User: The target is UPF0102 protein FJ311_13250 from Rhodospirillales: MSGRAAELVALLLLTLKGYRVLARRFSIGAGTGAGEVDVIARRGHTLAFVEVKSRPDLNTAAESIRPDQRRRIARAADAFVAKRPGLRDCQVRFDAILVAPGRWPRHVPNAWRADE

The starting nanobody, numbered sequentially along its chain, is: QVQLVESGGGLVQAGGSLRLSCAASGYTFDDYIVGWFRQAPGKEREGVAAMSGGSGITLYADSVKGRFTISRDKGKNTVYLQMDSLKPEDTATYYCAAPDLAGTLLEYKHWGQGTQVTVSS

Modelled complex:
């Protein structure tokens, strides 16, 4: 499954769950990997920064997000909120969406905390 | 200007089937995600099924998976929701909606007027 297809599945899932998607493939540093996140979405007072992981199946323990990727997502989250004062009342959440061919995607809210 | 018109609702007994249609004008489905939503009296609107216009990727709410099927007719710019094995809990006004895929923002901005589905026990 291509990265574009997995992202689209994640967008569909989030919209079905009532999220408003604010950004896709948000990055800082012009794609240098300094900070990036696959999807940014809001529902009520929750602001979710979502990493989409494409897997051969959904039963693997590898659904955890690696520490270096967590740092990149956290930097992207800080930059996104810094420029958008209306989001400062939102509770920031870091999520994962796991996608596998032929399987229902799995949304993992609060997959990690920014200080982990 | 995008316009969406739902049709195909009605009264049906539990276990029955209905097919809803969403006819679109003023846009091309290729880049849009089209969704079906429903709202029962006293309840919040919920997402039922969605598909990408270009890739044909589909997704369903857990409550309808295996019973409902979203599809499209590429030549008619129309999206369908086939609803089988209907239950009284499926009673709601059904809406189709299309997001405006502008840059970094995705939200459902284009909605139809809705079509009523009533499932009697």
């Amino acid at each position: 499954m291509s990265g574009r297809a997995a992202e689209l599945v994640a967008l569909l899932l989030l919209t079905l769950k009532g999220y408003r998607v604010l950004a896709r493939r948000f990055s800082i540093g012009a794609g240098t990997g300094a900070g990036e996140v696959d999807v940014i979405a809001r529902r009520g007072h929750t602001l979710a920064f979502v990493e989409v992981k494409s897997r051969p199946d959904l039963n693997t323990a590898a659904e955890s997000i690696r520490p270096d990727q967590r740092r990149r997502i956290a930097r992207a989250a800080d930059a996104f909120v810094a420029k958008r004062p209306g989001l400062r009342d939102c509770q920031v959440r870091f999520d994962a969406i796991l996608v596998a061919p032929g399987r229902w995607p799995r949304h993992v809210p609060n997959a990690w905390r920014a200080d982990e | 200007q995008v316009q969406l018109v739902e049709s195909g609702g009605g009264l049906v007994q539990a276990g029955g089937s209905l097919r809803l249609s969403c006819a679109a004008s003023g846009y091309t489905f290729d880049d849009y995600i089209v969704g079906w939503f429903r709202q029962a009296p006293g309840k919040e609107r919920e997402g039922v099924a969605a598909m990408s216009g270009g890739s044909g990727i589909t997704l369903y709410a857990d409550s309808v998976k295996g019973r409902f099927t979203i599809s499209r007719d590429k030549g008619k710019n129309t999206v369908y929701l086939q609803m089988d094995s209907l239950k009284p809990e499926d009673t709601a006004t059904y809406y189709c909606a299309a997001p405006d895929l502008a840059g970094t923002l995705l939200e459902y901005k284009h909605w139809g007027q809705g079509t009523q589905v009533t499932v009697s026990s």

Advisor: Every structure and every effect on binding here comes from a computational prediction, not a measurement.

User: What do G54S in the binder's CDR2 and L105I in its CDR3 do?

Advisor: Predicted affinity is about the same. One mutation adds a small polar side chain and the other moves a hydrophobic branch, but neither design is placed reliably on the target, so there are no contacts to compare. The start remains the running best.

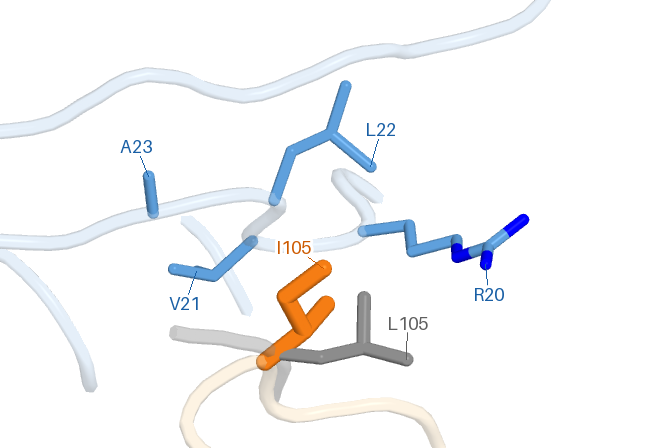
L105I near target R20, V21, L22 and A23, with the old side chain gray, the new one orange and the target's residues blue. The close-ups each come from a single predicted structure, whose polar contacts are dashed; the text goes by what most predictions agree on, which may be fewer bonds.

User: What about F29S in CDR1 with Y108E in CDR3?

Advisor: This mutant is predicted to bind more tightly and becomes the running best. The nanobody now settles into a defined position, with E108 against target R20, while S29 makes no lasting contact. An acidic side chain plausibly suits the positively charged arginine, but the mutations come together, so neither can take the credit alone.

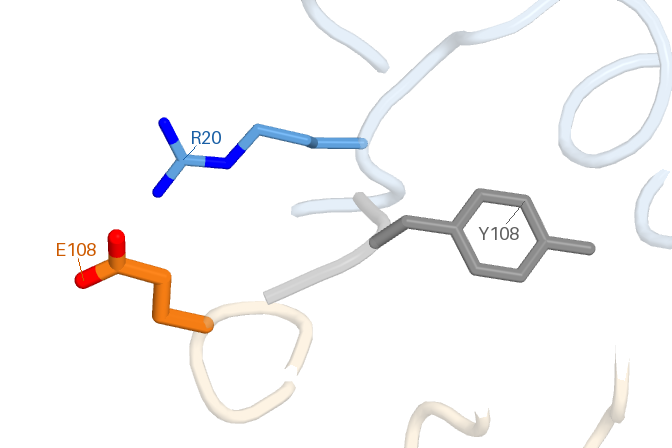
Y108E beside target R20, with the old binder superimposed on the new pose.

User: How does I33L in CDR1 fare?

Advisor: Predicted affinity is lower, so I33 stays. The isoleucine rests against L12 in a target helix, whereas the mutant has no dependable placement. The two side chains are equal in size, which suggests that isoleucine's branch close to the backbone matters for the fit.

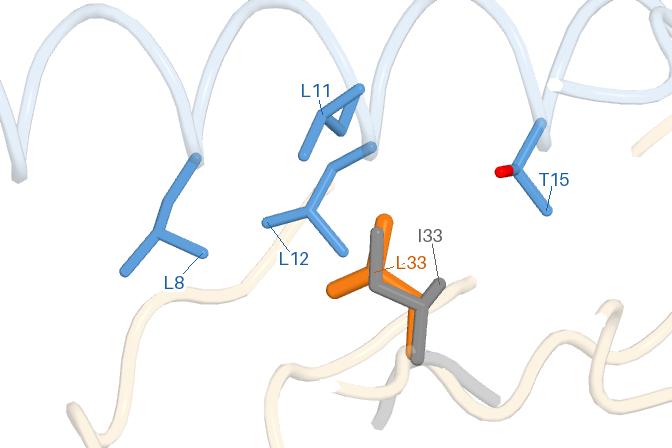
I33L overlaid on the earlier pose, with target L8, L11, L12 and T15.

User: And G53F in CDR2 with L101I in CDR3?

Advisor: The pair is predicted to bind more tightly, and both mutations carry forward. Position 53 has no stable target contact before or after, and position 101 loses its backbone hydrogen bond to target R24. The binder shifts, however, bringing its A50 against target L16, its P99 against target T15 and its D100 into a salt bridge with target R24. The gain may come from that repositioning, though which mutation drives it is unknown.

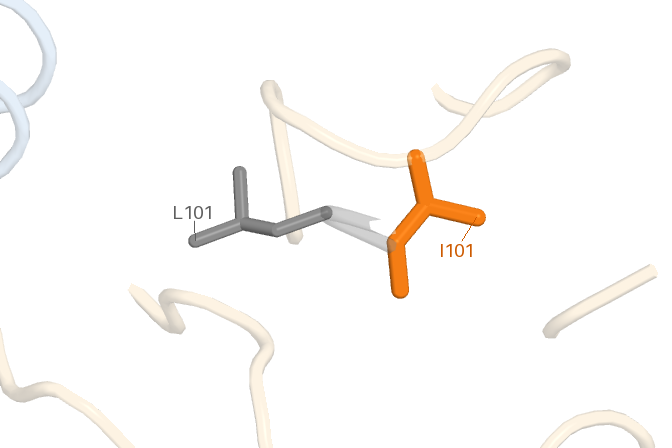
L101I with the old binder superimposed on the new pose and no target residue near enough to draw.

User: What happens with L106Q in CDR3?

Advisor: Predicted affinity is essentially unchanged, and the running best keeps L106. Leucine and glutamine both only graze target R20, so in this pose there seems to be little for a polar side chain to gain or disturb.

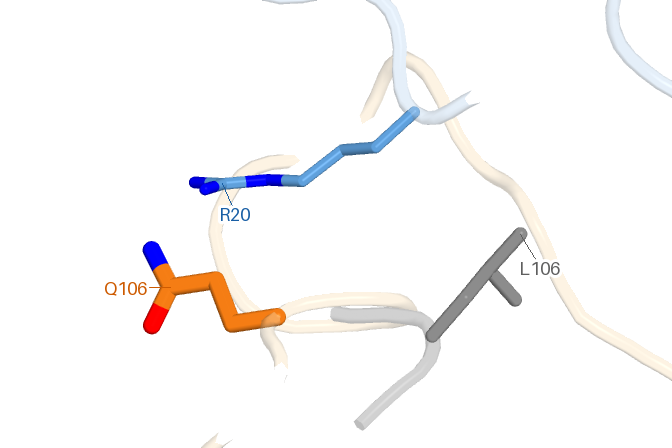
L106Q near target R20, with the old binder overlaid on the new pose.

User: What does M51E in CDR2 do?

Advisor: The mutant is predicted to bind more weakly and is set aside. Either side chain just brushes target L12, but the binder moves. Its I101 gains contact with target R24, while its I33 leaves target T15, its K65 leaves target W104 and its D100 loses the salt bridge to target R24. Position 51 often points into a nanobody's core, so a charge there may unsettle the binding surface indirectly.

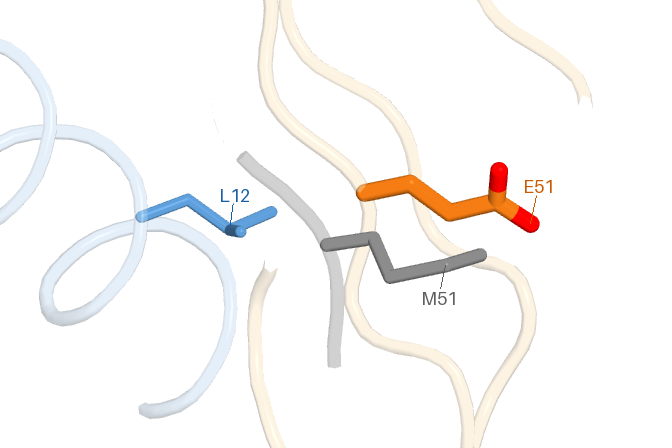
M51E next to target L12.

User: How about L59R, also in CDR2?

Advisor: Predicted affinity is far lower, so L59 is retained. The leucine nestles among target L12, L13, L16, W104 and P105, and with arginine no convincing complex emerges. A long, charged side chain is probably a poor match for this hydrophobic patch.

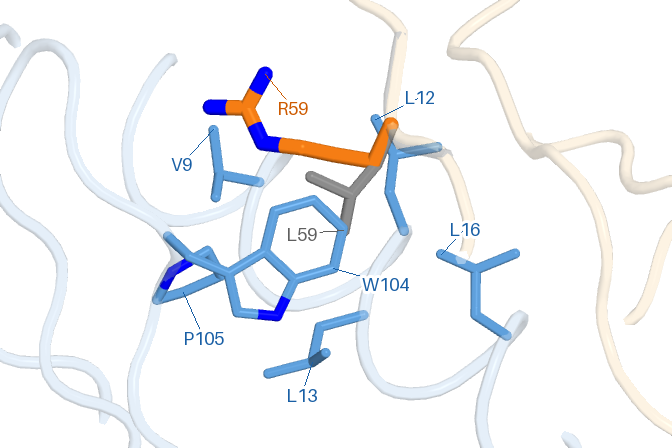
L59R among target V9, L12, L13, L16, W104 and P105.

User: And S55Y in the same loop?

Advisor: It is predicted to bind more weakly, and S55 stays. The serine hardly reaches target L8, whereas tyrosine lies against target R4 and L8 and hydrogen bonds to R4. Elsewhere, the salt bridge from binder D100 to target R24 disappears. That loss may contribute, though the contacts do not settle the cause. Added local contact need not improve the interface as a whole.

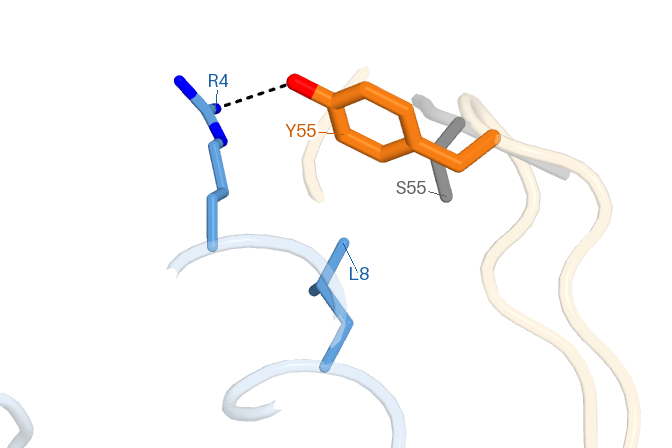
S55Y with target R4 and L8.

User: What comes of L59M?

Advisor: This mutant is predicted to bind far more weakly and is dropped. Leucine's packing around target L12, L13, L16, W104 and P105 gives way to an uncertain placement of the whole binder. Methionine is also hydrophobic, so charge alone is unlikely to explain the arginine result. The patch seems to prefer leucine's compact, branched shape.

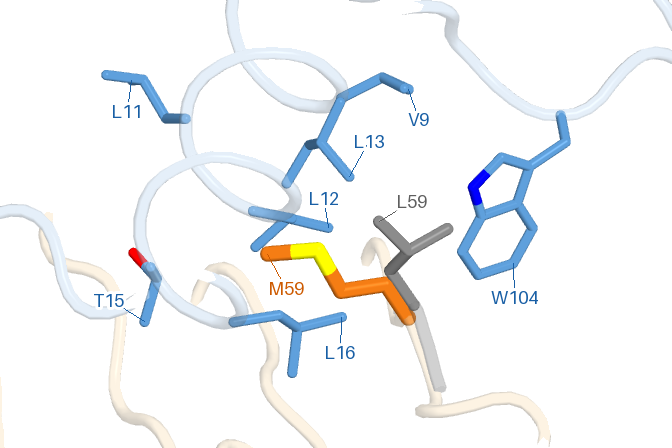
L59M overlaid on the earlier pose, with target residues including L12, L13, L16 and W104.

User: What about K109E in CDR3?

Advisor: Predicted affinity is higher, making this the running best. Lysine has no consistent target partner, whereas glutamate forms a salt bridge with target R20. The pose also adjusts: binder I101 meets target L11, and the backbones of binder I101 and T104 hydrogen bond to target R24. Binder I33 and P99 leave target T15, and binder D100 loses its salt bridge, which is evidently dispensable here. The charge pairing and new backbone bonds plausibly outweigh those losses.

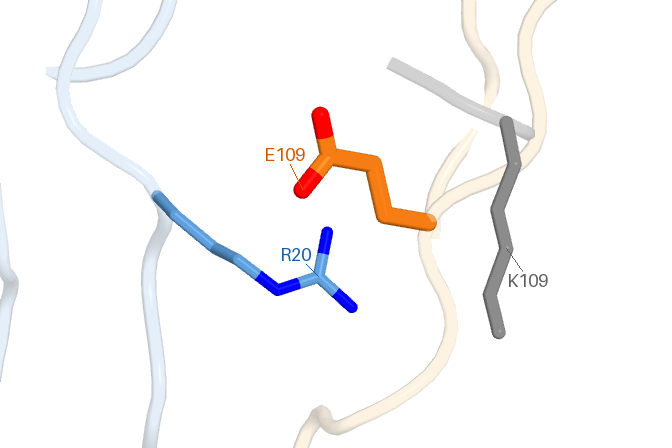
K109E beside target R20, with the old binder superimposed on the new pose.

User: How does P99L in CDR3 turn out?

Advisor: The mutant is predicted to bind far more tightly and takes over as the running best. Proline has no persistent contact by this point, while leucine packs against V21 on a target strand. Binder L106 now meets target R24, and binder E108 packs and forms a salt bridge with target R20, although binder E107 loses its backbone hydrogen bond to that arginine. Leucine may both supply hydrophobic surface and free the loop from proline's backbone constraint.

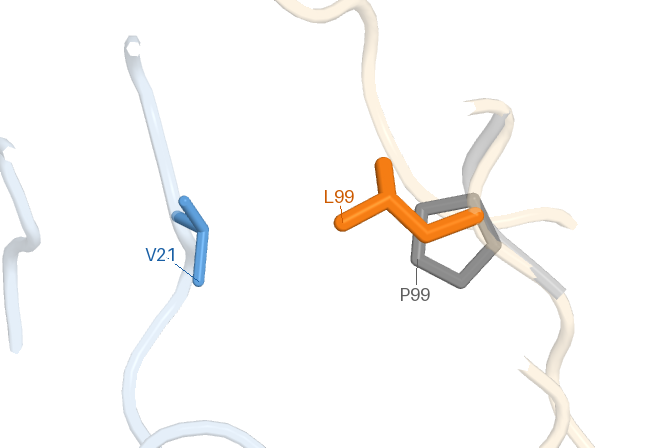
P99L next to target V21.

User: What do A102P and E108Y do together in CDR3?

Advisor: Predicted affinity is far lower, and neither is kept. Position 102 only skims target R24 either way. Tyrosine at 108 still lies against target R20 but cannot form the salt bridge, and binder L106 loses its contact with target R24. Proline might distort the loop, or the bulky tyrosine might fit poorly, but this mutant cannot separate the two.

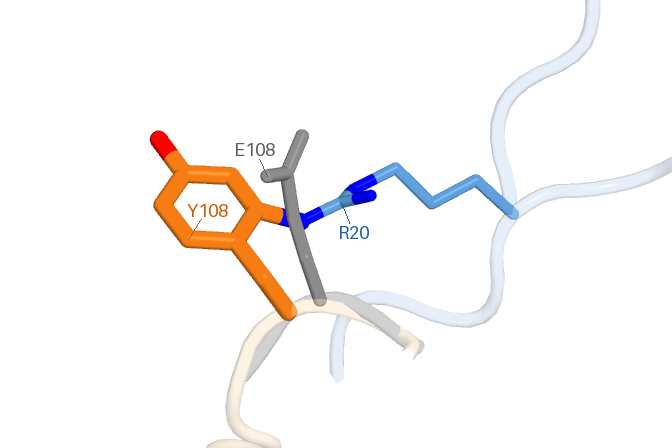
E108Y beside target R20.

User: And L99M with I101S?

Advisor: This pair is predicted to bind far more weakly, so the running best stands. Beforehand, binder L99 touches target V21, while binder I101 packs against target L11 and makes a backbone hydrogen bond to target R24. Afterward, the binder has no reliable position. Losing branched hydrophobic side chains may loosen CDR3, though either mutation could be responsible.

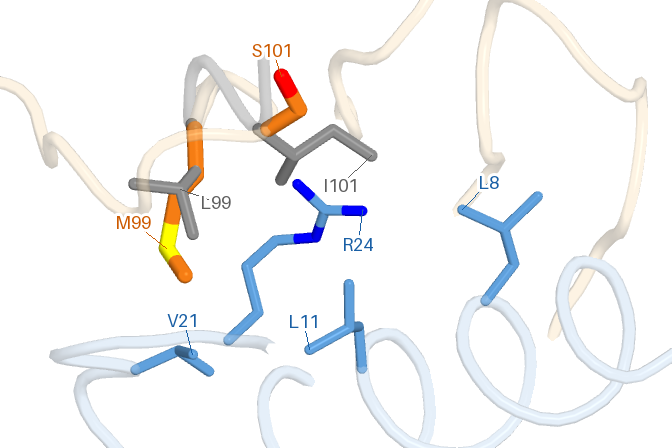
L99M and I101S overlaid on the earlier pose, with target L8, L11, V21 and R24.

User: What about I101L with E108P?

Advisor: Predicted affinity holds about level, and the running best is unchanged. Leucine preserves isoleucine's contact with target L11 and its backbone bond to target R24. Proline still touches target R20 without the salt bridge, and binder G103 loses its backbone hydrogen bond to target R24. Unless the mutations offset each other, this suggests that the E108 salt bridge is not essential.

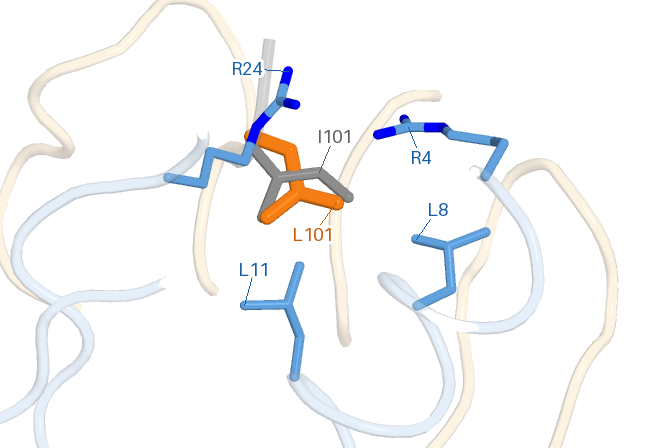
I101L with target R4, L8, L11 and R24.

User: How do D31E and I33T in CDR1 fare?

Advisor: The mutant is predicted to bind far more weakly and is discarded. Glutamate keeps aspartate's charge but loses its salt bridge to target R4, and threonine holds on to target L12 but not L11. As the binder shifts, its F37 meets target L16 and its L105 meets target L22, but its S52 leaves target L8 and its T104 parts from target R24 and F26. Side-chain length at 31 and hydrophobic shape at 33 may both matter, but neither is isolated here.

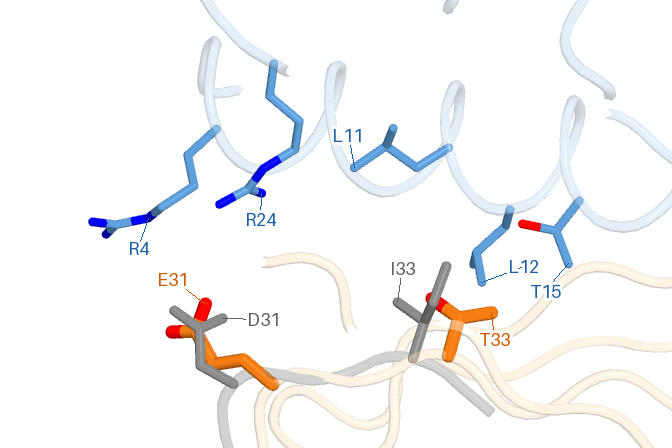
D31E and I33T with target R4, L11, L12, T15 and R24.

User: What is the effect of M51D?

Advisor: Predicted affinity is far lower, so M51 remains. Its marginal contact with target L12 is unchanged, yet binder T104 and L105 both come away from target F26. As with glutamate, the losses appear elsewhere, consistent with methionine supporting the nanobody's own structure.

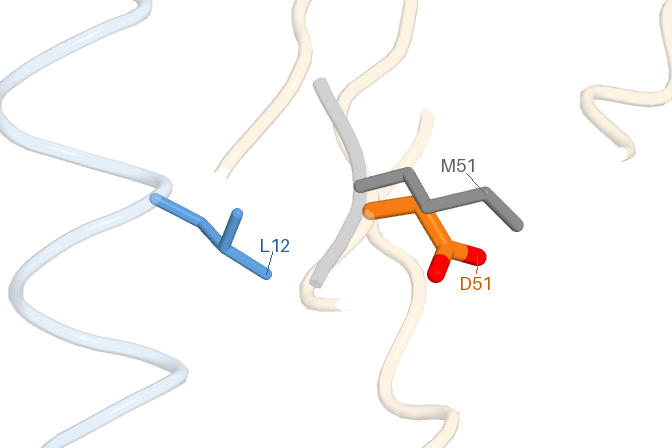
M51D next to target L12.

User: And L59F?

Advisor: It is predicted to bind far more weakly, and the running best keeps leucine. The ring retains target L12, L13 and P105 and reaches target V9, but gives up target L16 and W104. Together with arginine and methionine, this points to a need for a particular shape, which hydrophobic bulk does not replace.

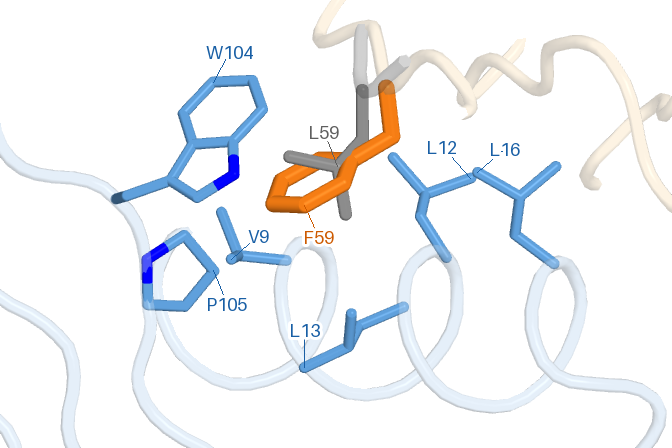
L59F among target V9, L12, L13, L16, W104 and P105.

User: What happens with T104Q and L106D in CDR3?

Advisor: Predicted affinity is far lower, and both are rejected. Binder T104 pairs backbone to backbone with target R24 and rests on target F26, while glutamine does neither. Binder L106 packs against target V21, L22 and R24 and bonds to the backbone of L22, while aspartate only grazes target R20 and L22. Binder D31 also loses target R4, and binder A50 loses target L12 and L16. The loop appears to peel off the strand, though the blame cannot be divided. L106 is much more engaged here than in the pose that tolerates L106Q.

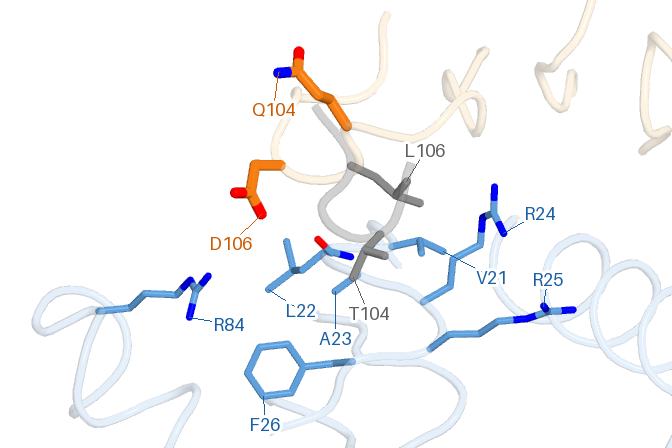
T104Q and L106D with target residues including V21, L22, R24 and F26.

User: Which design is best overall?

Advisor: The best carries F29S, G53F, P99L, L101I, Y108E and K109E. It has a confidently modelled interface and is predicted to bind far more tightly than the start. Its sequence is: QVQLVESGGGLVQAGGSLRLSCAASGYTSDDYIVGWFRQAPGKEREGVAAMSFGSGITLYADSVKGRFTISRDKGKNTVYLQMDSLKPEDTATYYCAALDIAGTLLEEEHWGQGTQVTVSS

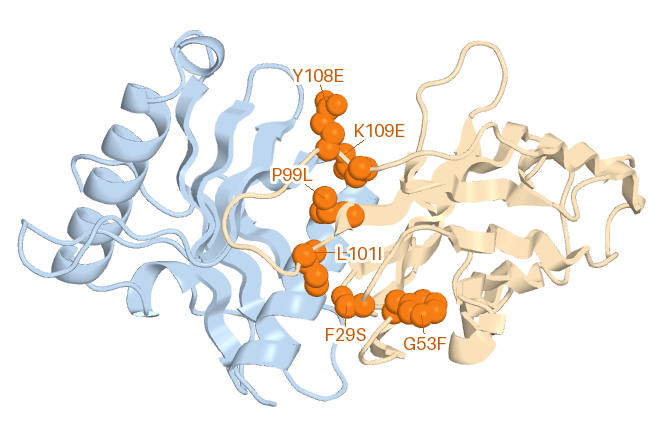
The whole final complex, with the target pale blue, the binder pale orange and side chains that differ from the start as orange spheres.

User: What does this target want from a binder?

Advisor: The predictions favor closely fitting aliphatic side chains against the target's leucine-rich helix. Binder L59 sits among target L12, L13, L16, W104 and P105, and binder I33 covers target L11 and L12, with binder F37, A50, S52 and I57 adding contact along the helix.

They also favor a CDR3 that follows the target's strand, with leucine at 99 against target V21, isoleucine or probably leucine at 101 against target L11, and binder T104 and L106 pairing with the backbone of target R24 and L22. Acidic residues suit the nearby arginines: binder D31 pairs with target R4, and glutamate is preferred to lysine at 109 near target R20, although the charge at 108 appears less critical.

The predictions argue against acids at binder position 51, tyrosine at 55 and even similar-looking replacements for I33 or L59. On the less certain evidence of paired mutations, they also disfavor making CDR3's hydrophobic contact residues polar.